# Fitting a nanobody to a DUF3102 protein

The surface this nanobody covers, on a DUF3102 domain-containing protein from Acetobacteraceae, consists of helical segments and a connecting loop, with nonpolar side chains lying among polar and charged ones.

Target sequence: MSRRLKLDAPPPPVLIEGDARVHALKAAKSEPQRAEEFVSEISRLWSRAQGAFLEIGQLLIRAKDVLPHGEYMAAVEAELPFSARTAYQLREAARWAMSGLVPMERLPGAYSTIYLLSTLEPPLLQEAEQDGLIRPELKRAELIEWRRRKGRGDDGRDERRARLDQLRRQRARLEEEIARLEAELEHP

Starting nanobody: EVQLLESGGGEVQPGGSLRLSCAASGFTFSNSPMSWYRQAPGKQREWVSVIGIDGYASYAESVKGRFTISRDNAKNTLYLQMSSLRAEDTAVYYCAKAKSSLLLYYNGGLFYWGQGTLVTVKP

Predicted starting complex, target first:
């Protein structure tokens, strides 16, 4: 009697998804032979990877908009595979890319380069456009060197100012949280 | 034909507020970044603010925290809410649309301009 009480129903078929990187490595279909074919396929895959970073930025924007601030910060700091600073840069790059201020096809591929462009003050951004920097091939190092050649004593000033404002907002939120907890502890 | 019509200018005392409007027609407004510029007497036209198609906004340092750009895509209208106005804000304010998506902020010959609306801040 007890032998029939333990029926091992066959488990339903399960599509086991492994690491997407492993699947991509095993699923290569094209077999390029000429340099132009290699360049084309590599460029296509590179473009998809850069697009994924912007999609992550869009999701982070939405998450920050719909989640309570503390819940958003907890997810970024404890659950996601990148720093809060990286999350900030991804959001800013995505917002700037989606703004339409520069056509998408003119933007650099790397999100970190898009972020740096977004920190330029309007007169300096206009100079960058006049100097031919607003193009898909722009490298982060090229933009940094260009800013230095302009001889501005405020190299990175806008980025530091933006970081300062961010830190001031974070400090204000922390002070509010501390005051709330202090009040709770004094009035159990 | 692209047309831009500013309104809402006037006289105001320091610390006062005004809201400028720009009625747009002749293009797909919701797909175009829009800008405000101003020109004070004897000075070159200068950029004030830009708004992207999704509401991303950026401001000249001189107006940050005092001016707010916004858009209503259903009404094809661009706005500039100005507060804490100062004498140096006295200017003709222009609504602007780039003729080419390649030039975001300023290229004098590559913008469509409105007629302008005068803002005067008096003591």
């Amino acid at each position: 009697m007890s032998r029939r009480l333990k029926l091992d129903a066959p488990p339903p078929p399960v599509l086991i998804e492994g690491d997407a990187r492993v699947h991509a490595l095993k699923a290569a279909k094209s077999e390029p032979q000429r340099a132009e074919e290699f360049v084309s396929e590599i460029s296509r895959l590179w473009s998809r990877a850069q697009g994924a970073f912007l999609e992550i930025g869009q999701l982070l924007i939405r998450a920050k908009d719909v989640l309570p601030h503390g819940e958003y910060m907890a997810a970024v700091e404890a659950e996601l595979p990148f720093s809060a600073r990286t999350a900030y840069q991804l959001r800013e790059a995505a917002r700037w890319a989606m703004s339409g201020l520069v056509p998408m096809e003119r933007l650099p591929g790397a999100y970190s380069t898009i972020y740096l462009l977004s920190t330029l003050e309007p007169p300096l951004l206009q100079e960058a456009e006049q100097d031919g920097l607003i193009r898909p091939e722009l490298k982060r190092a090229e933009l940094i060197e260009w800013r230095r050649r302009k001889g501005r004593g405020d190299d990175g000033r806008d980025e530091r100012r933006a970081r300062l404002d961010q830190l001031r907002r974070q400090r204000a939120r922390l002070e509010e949280e501390i005051a709330r907890l202090e009040a709770e502890l004094e009035h159990p | 034909e692209v047309q831009l019509l500013e309104s809402g200018g006037g006289e105001v005392q320091p610390g006062g507020s005004l809201r400028l409007s720009c009625a747009a027609s002749g293009f797909t407004f919701s797909n175009s970044p829009m800008s405000w510029y101003r020109q004070a007497p004897g000075k070159q036209r200068e950029w004030v603010s830009v708004i992207g198609i999704d509401g991303y906004a950026s401001y000249a340092e001189s107006v940050k925290g005092r001016f707010t750009i916004s858009r209503d895509n259903a009404k094809n209208t661009l706005y500039l809410q100005m507060s804490s106005l100062r004498a140096e804000d006295t200017a003709v304010y222009y609504c602007a649309k780039a003729k080419s998506s390649l030039l975001l902020y300023y290229n004098g010959g590559l913008f469509y301009w409105g007629q302008g609306t005068l803002v005067t801040v008096k003591p």

Numbering runs sequentially along each chain and follows no antibody scheme. All structures and outcomes here are computed, and none has been confirmed by experiment. Each candidate is built on the best design so far, called the baseline.

At the start, the binder's CDR2 loop lies along target Arg95 to Leu101, CDR1 meets the target loop, framework Trp47 rests on target Pro122, and CDR3 reaches target Gln126.

1. G52H and I53N alter CDR2, where Gly52 grazes target Ser99 and Leu101, and Ile53 shares a backbone hydrogen bond with that serine. As a result of the pair, predicted affinity is lost. No reliable pose emerges, possibly because histidine needs more room than glycine leaves.

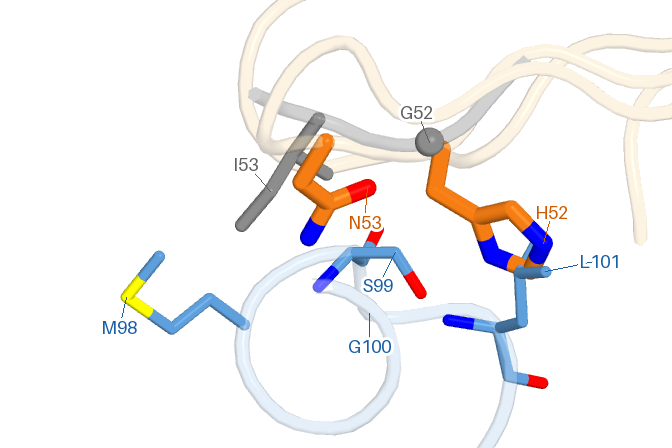
G52H and I53N on the earlier pose by target Met98 to Leu101, with old side chains gray, new ones orange and target residues blue. Throughout, dashed lines are the polar contacts of just the one model drawn; some don't hold up in repeat predictions, and the text doesn't count them.

2. D54N changes a CDR2 aspartate resting on target Met98, and Y105V a CDR3 tyrosine with no lasting contact. When it comes to this pair, predicted binding gets far better, and it becomes the baseline. Asn54 hydrogen-bonds to the backbone of target Arg95 and touches Ser99, while binder Val105 stays free. An amide can donate a hydrogen bond where aspartate cannot, which may explain the gain, though either substitution could contribute.

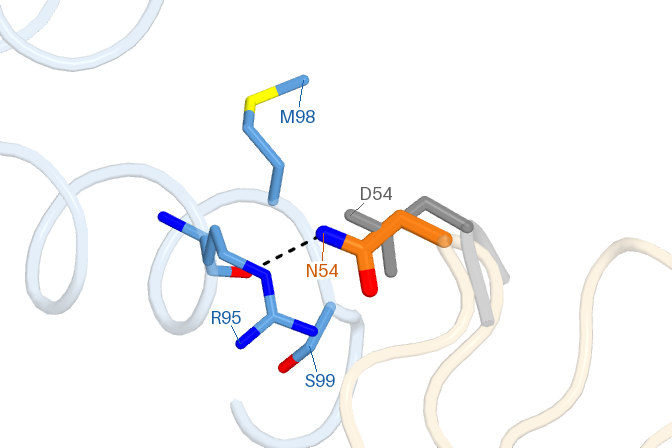
D54N beside target Arg95, Met98 and Ser99.

3. S58H in CDR2 and V105F in CDR3 enlarge two residues without steady contacts. This candidate's modelled binding is weaker than the baseline's. His58 reaches target Glu121 and Pro122, and Phe105 meets target Leu101, Leu125 and Gln126. These added contacts do not explain the loss.

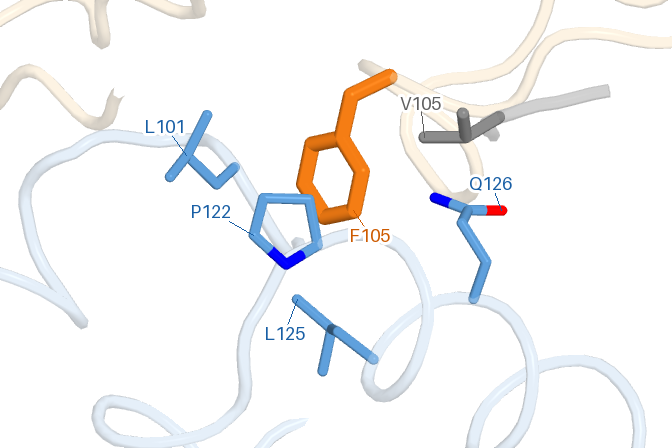
V105F by target Leu101, Pro122, Leu125 and Gln126, with the old binder overlaid on the new pose.

4. N54D replaces the asparagine bonded to target Arg95, and Y106S shortens a CDR3 tyrosine lying against target Gln126 and Gln130. If both are made, binding is expected to be poorer. Asp54 only brushes the target and Ser106 has no steady partner, so the lost hydrogen bond, the lost ring or both may be responsible.

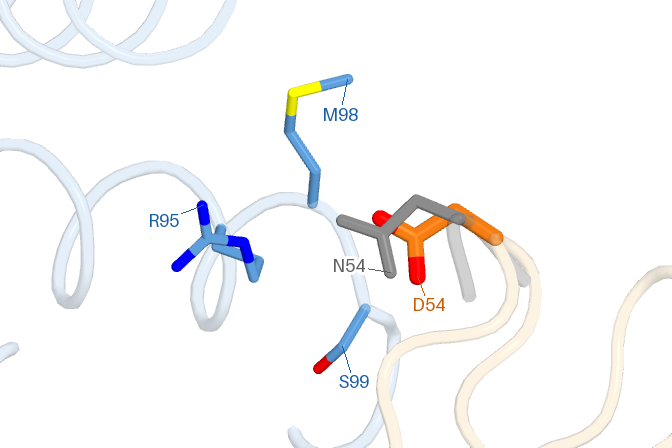
N54D beside target Arg95, Met98 and Ser99.

5. Y56V removes a CDR2 ring covering target Arg95, Trp96, Ser99 and Leu101, while L104F replaces a CDR3 leucine against target Gln126 and Glu129. With these in place, the binder is predicted to underperform the baseline badly. Val56 misses target Leu101, Phe104 shifts to target Pro122 and Leu125, and binder Ser58 also meets that proline. Valine may be too short, or phenylalanine may displace CDR3.

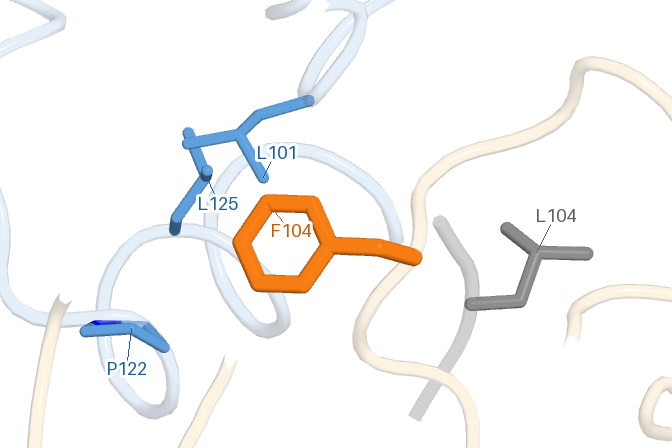
L104F by target Leu101, Pro122 and Leu125, with the old binder overlaid on the new pose.

6. P33I changes the CDR1 proline seated on target Gly100 and Leu101, and I53T the isoleucine whose backbone bonds to target Ser99. Applied together, they yield a far looser predicted binder. There is no dependable pose, perhaps because the binder loops lose a shape that suits the target loop.

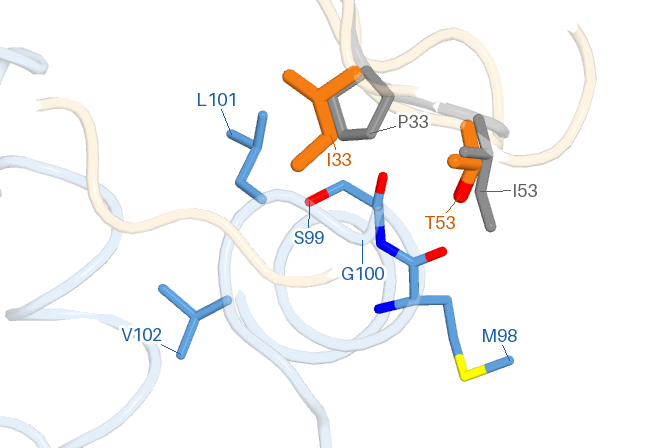
P33I and I53T on the earlier pose by target Met98 to Val102.

7. G52N adds a side chain close to target Ser99 and Leu101, and L104D replaces the leucine against target Gln126 and Glu129. As a result, much predicted affinity is lost, and the pose is uncertain. Asparagine may crowd the interface, and aspartate may be repelled by the target glutamate.

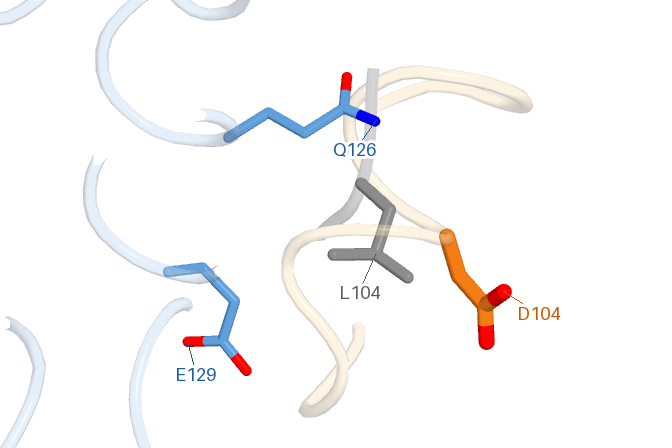
L104D beside target Gln126 and Glu129.

8. G52Q changes the same glycine, and Y59N a CDR2 tyrosine that skims target Glu121. For this pair, computed binding gets far worse, with no trustworthy pose. Three larger residues at binder position 52 have now accompanied losses, suggesting tight space, although none is tested alone.

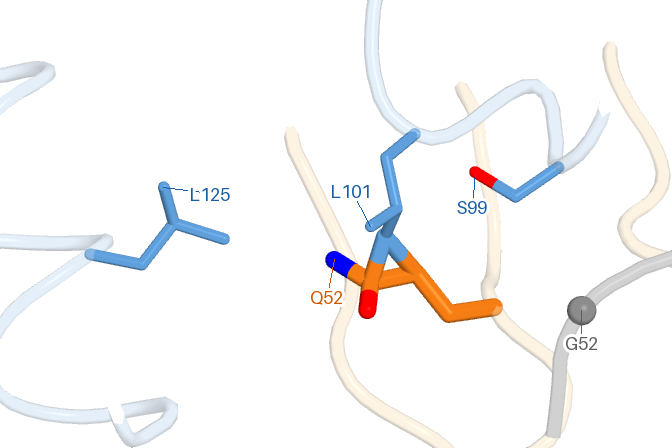
G52Q beside target Ser99, Leu101 and Leu125.

9. P33A trims the proline on target Gly100 and Leu101, and N54Y replaces the amide bonded to target Arg95. Modelled binding is much weaker than the baseline's. No clear pose is found, but losing the proline's packing or the amide's hydrogen bond is a plausible cause.

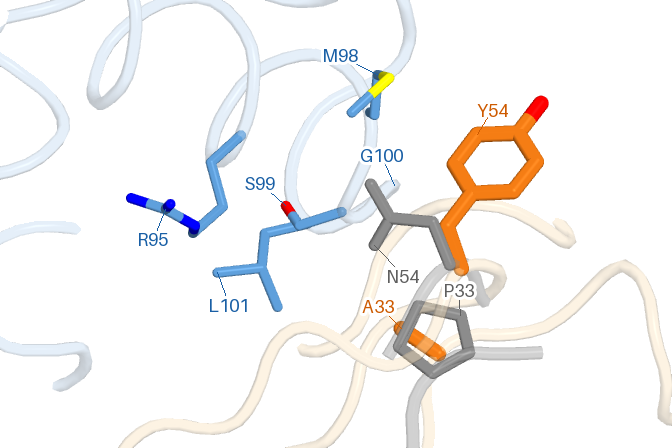
P33A and N54Y by target Arg95 and Met98 to Leu101.

10. S101W and L103I alter lightly engaged CDR3 residues: the serine skims target Gly100 and Pro103, the leucine target Leu101, Pro122 and Gln126. If both are made, binding is expected to be comparable, so the baseline stays. Binder Trp101 lies against target Val102, Pro103 and Arg106, Ile103 meets target Leu101, and Leu104 gains target Pro122. The contacts do not show why this extra packing brings no benefit.

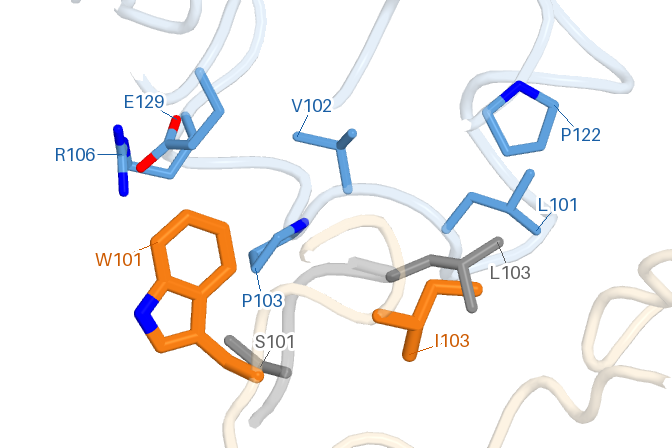
S101W and L103I by target Leu101 to Pro103, Arg106, Pro122 and Glu129.

11. L103H replaces that same leucine, and V105E puts a charge in place of the uncontacted valine. With both in place, the binder is predicted to fall far short of the baseline. The pose changes, and neither new residue holds a contact. This stretch of CDR3 may need nonpolar character to sit in its usual place.

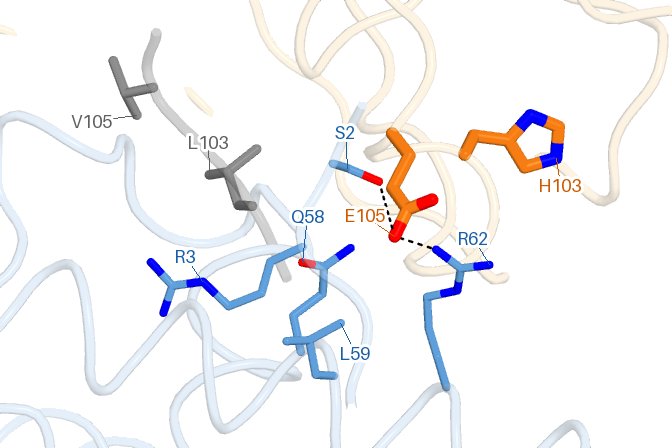
L103H and V105E with target Ser2, Arg3, Gln58, Leu59 and Arg62, the old binder overlaid on the new pose.

12. L102G removes a CDR3 side chain resting on target Pro103, and V105F enlarges the free valine. Applied to this binder, they yield tighter predicted binding and are carried forward. Gly102 only grazes target Gly100 and Leu101, and Phe105 target Gln126. Contacts do not explain the gain, though glycine might let the loop settle more comfortably.

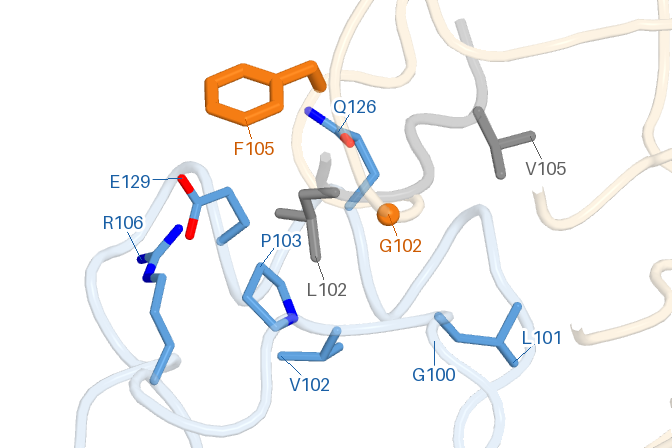
L102G and V105F by target Gly100 to Pro103, Arg106, Gln126 and Glu129.

13. N31S changes a CDR1 residue with no steady contact, and F105V restores valine where the ring brushes target Gln126. As a result, predicted affinity is gained, giving a new baseline. Ser31 remains free, while Val105 makes a backbone hydrogen bond to target Gln126. Binder Ile53 gains target Gly100, and Leu104 gains target Leu125 and Gln126. The smaller valine may let CDR3 sit closer, though a contribution from N31S cannot be excluded.

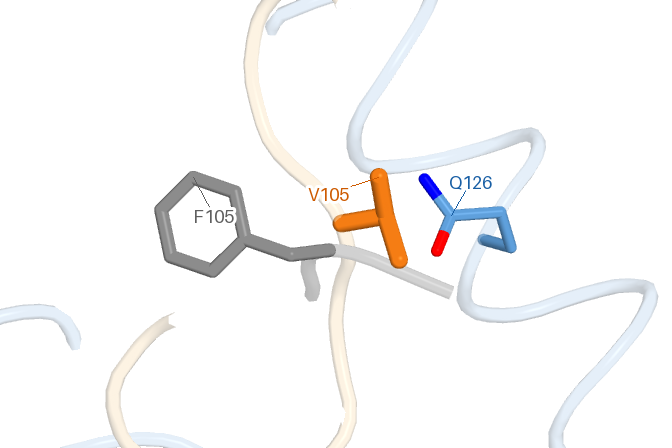
F105V beside target Gln126.

14. S101G removes a serine skimming target Pro103, and L104V shortens a leucine now nestled among target Leu125, Gln126, Glu129 and Ile134. Here, modelled binding gets worse. Gly101 has no stable contact, and Val104 turns to target Leu101. Binder Val105 trades its hydrogen bond for packing, while binder Val50 and Ile53 each lose a contact. Valine probably lacks leucine's reach.

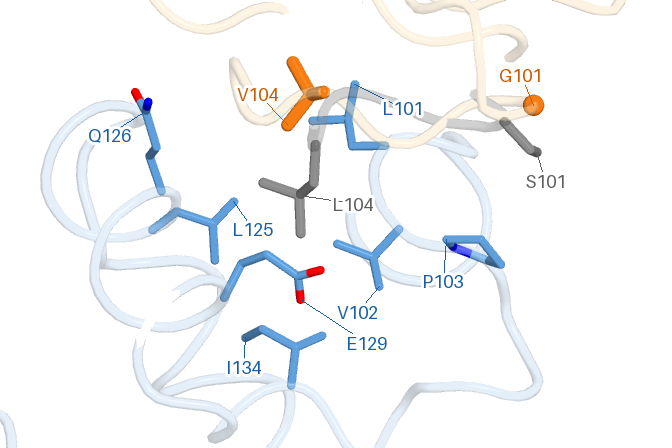
S101G and L104V by target Leu101 to Pro103, Leu125, Gln126, Glu129 and Ile134.

15. P33V replaces the proline on target Gly100 and Leu101, again alongside L104V. This candidate's computed binding is weaker than the baseline's. Val33 keeps the proline's partners, but Val104 merely brushes target Leu101, and binder Ile53 and Leu103 lose packing. The shortened leucine, shared with the previous candidate, is the likelier cause.

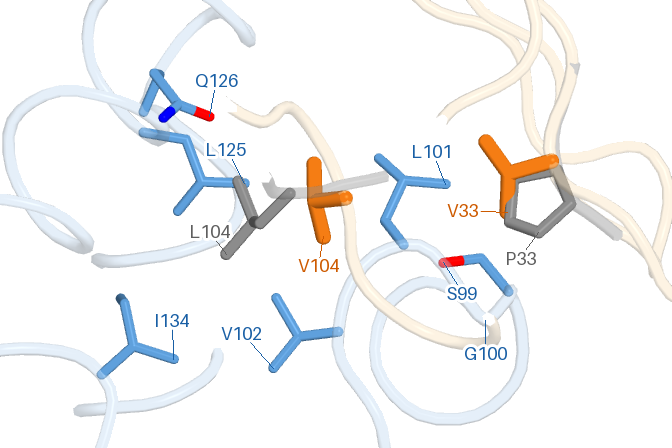
P33V and L104V by target Ser99 to Val102, Leu125, Gln126 and Ile134.

16. L103E replaces a leucine that touches target Leu101 and Pro122 and shares a backbone hydrogen bond with the former. Y106W enlarges the ring on target Glu129. If both are made, binding is expected to be far poorer. Glu103 disengages, Trp106 lands on target Leu101, Leu125 and Gln126, and binder Leu104 loses the latter two. A charge probably suits this nonpolar patch poorly, and tryptophan may compete for space.

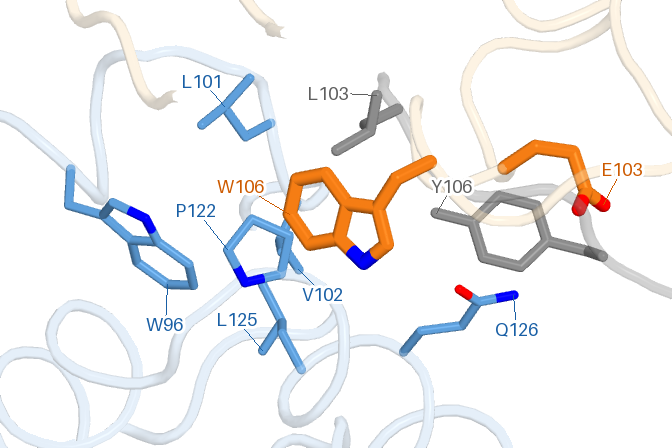
L103E and Y106W by target Trp96, Leu101, Val102, Pro122, Leu125 and Gln126, with the old binder overlaid on the new pose.

The best design overall is candidate 13, which carries N31S, D54N, L102G and Y105V. It is predicted to bind far better than the start, with a confidently modelled interface.

Final sequence: EVQLLESGGGEVQPGGSLRLSCAASGFTFSSSPMSWYRQAPGKQREWVSVIGINGYASYAESVKGRFTISRDNAKNTLYLQMSSLRAEDTAVYYCAKAKSSGLLVYNGGLFYWGQGTLVTVKP

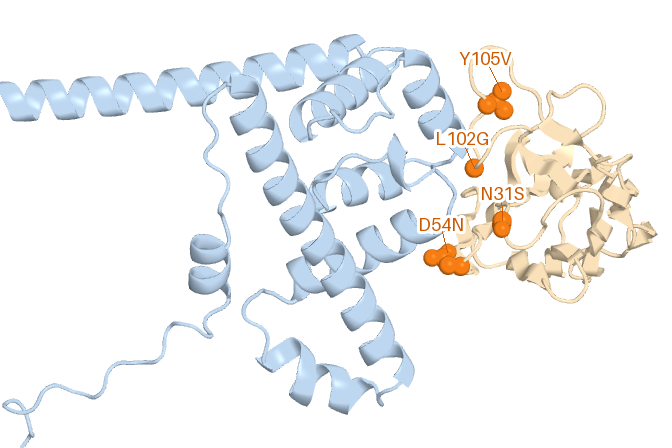
The final complex, with the target pale blue, the binder pale orange and side chains that differ from the start as orange spheres.

Along target Arg95 to Leu101, the predictions favor a close fit from CDR1 and CDR2: compact Pro33, tiny Gly52, the backbone of Ile53, a hydrogen-bonding amide at 54 and an aromatic ring at 56. Binder Trp47 and Val50 add nonpolar cover for target Pro122.

In CDR3, they favor glycine at 102, a nonpolar residue at 103, a leucine at 104 that reaches target Leu125 and Ile134, valine at 105 with its backbone bond to target Gln126, and tyrosine at 106. They disfavor bulk at binder position 52, charge at 103 to 105, and shorter side chains at 56 and 104. Because substitutions come in pairs, each of these preferences is an inference, and extra contacts alone do not ensure better predicted binding.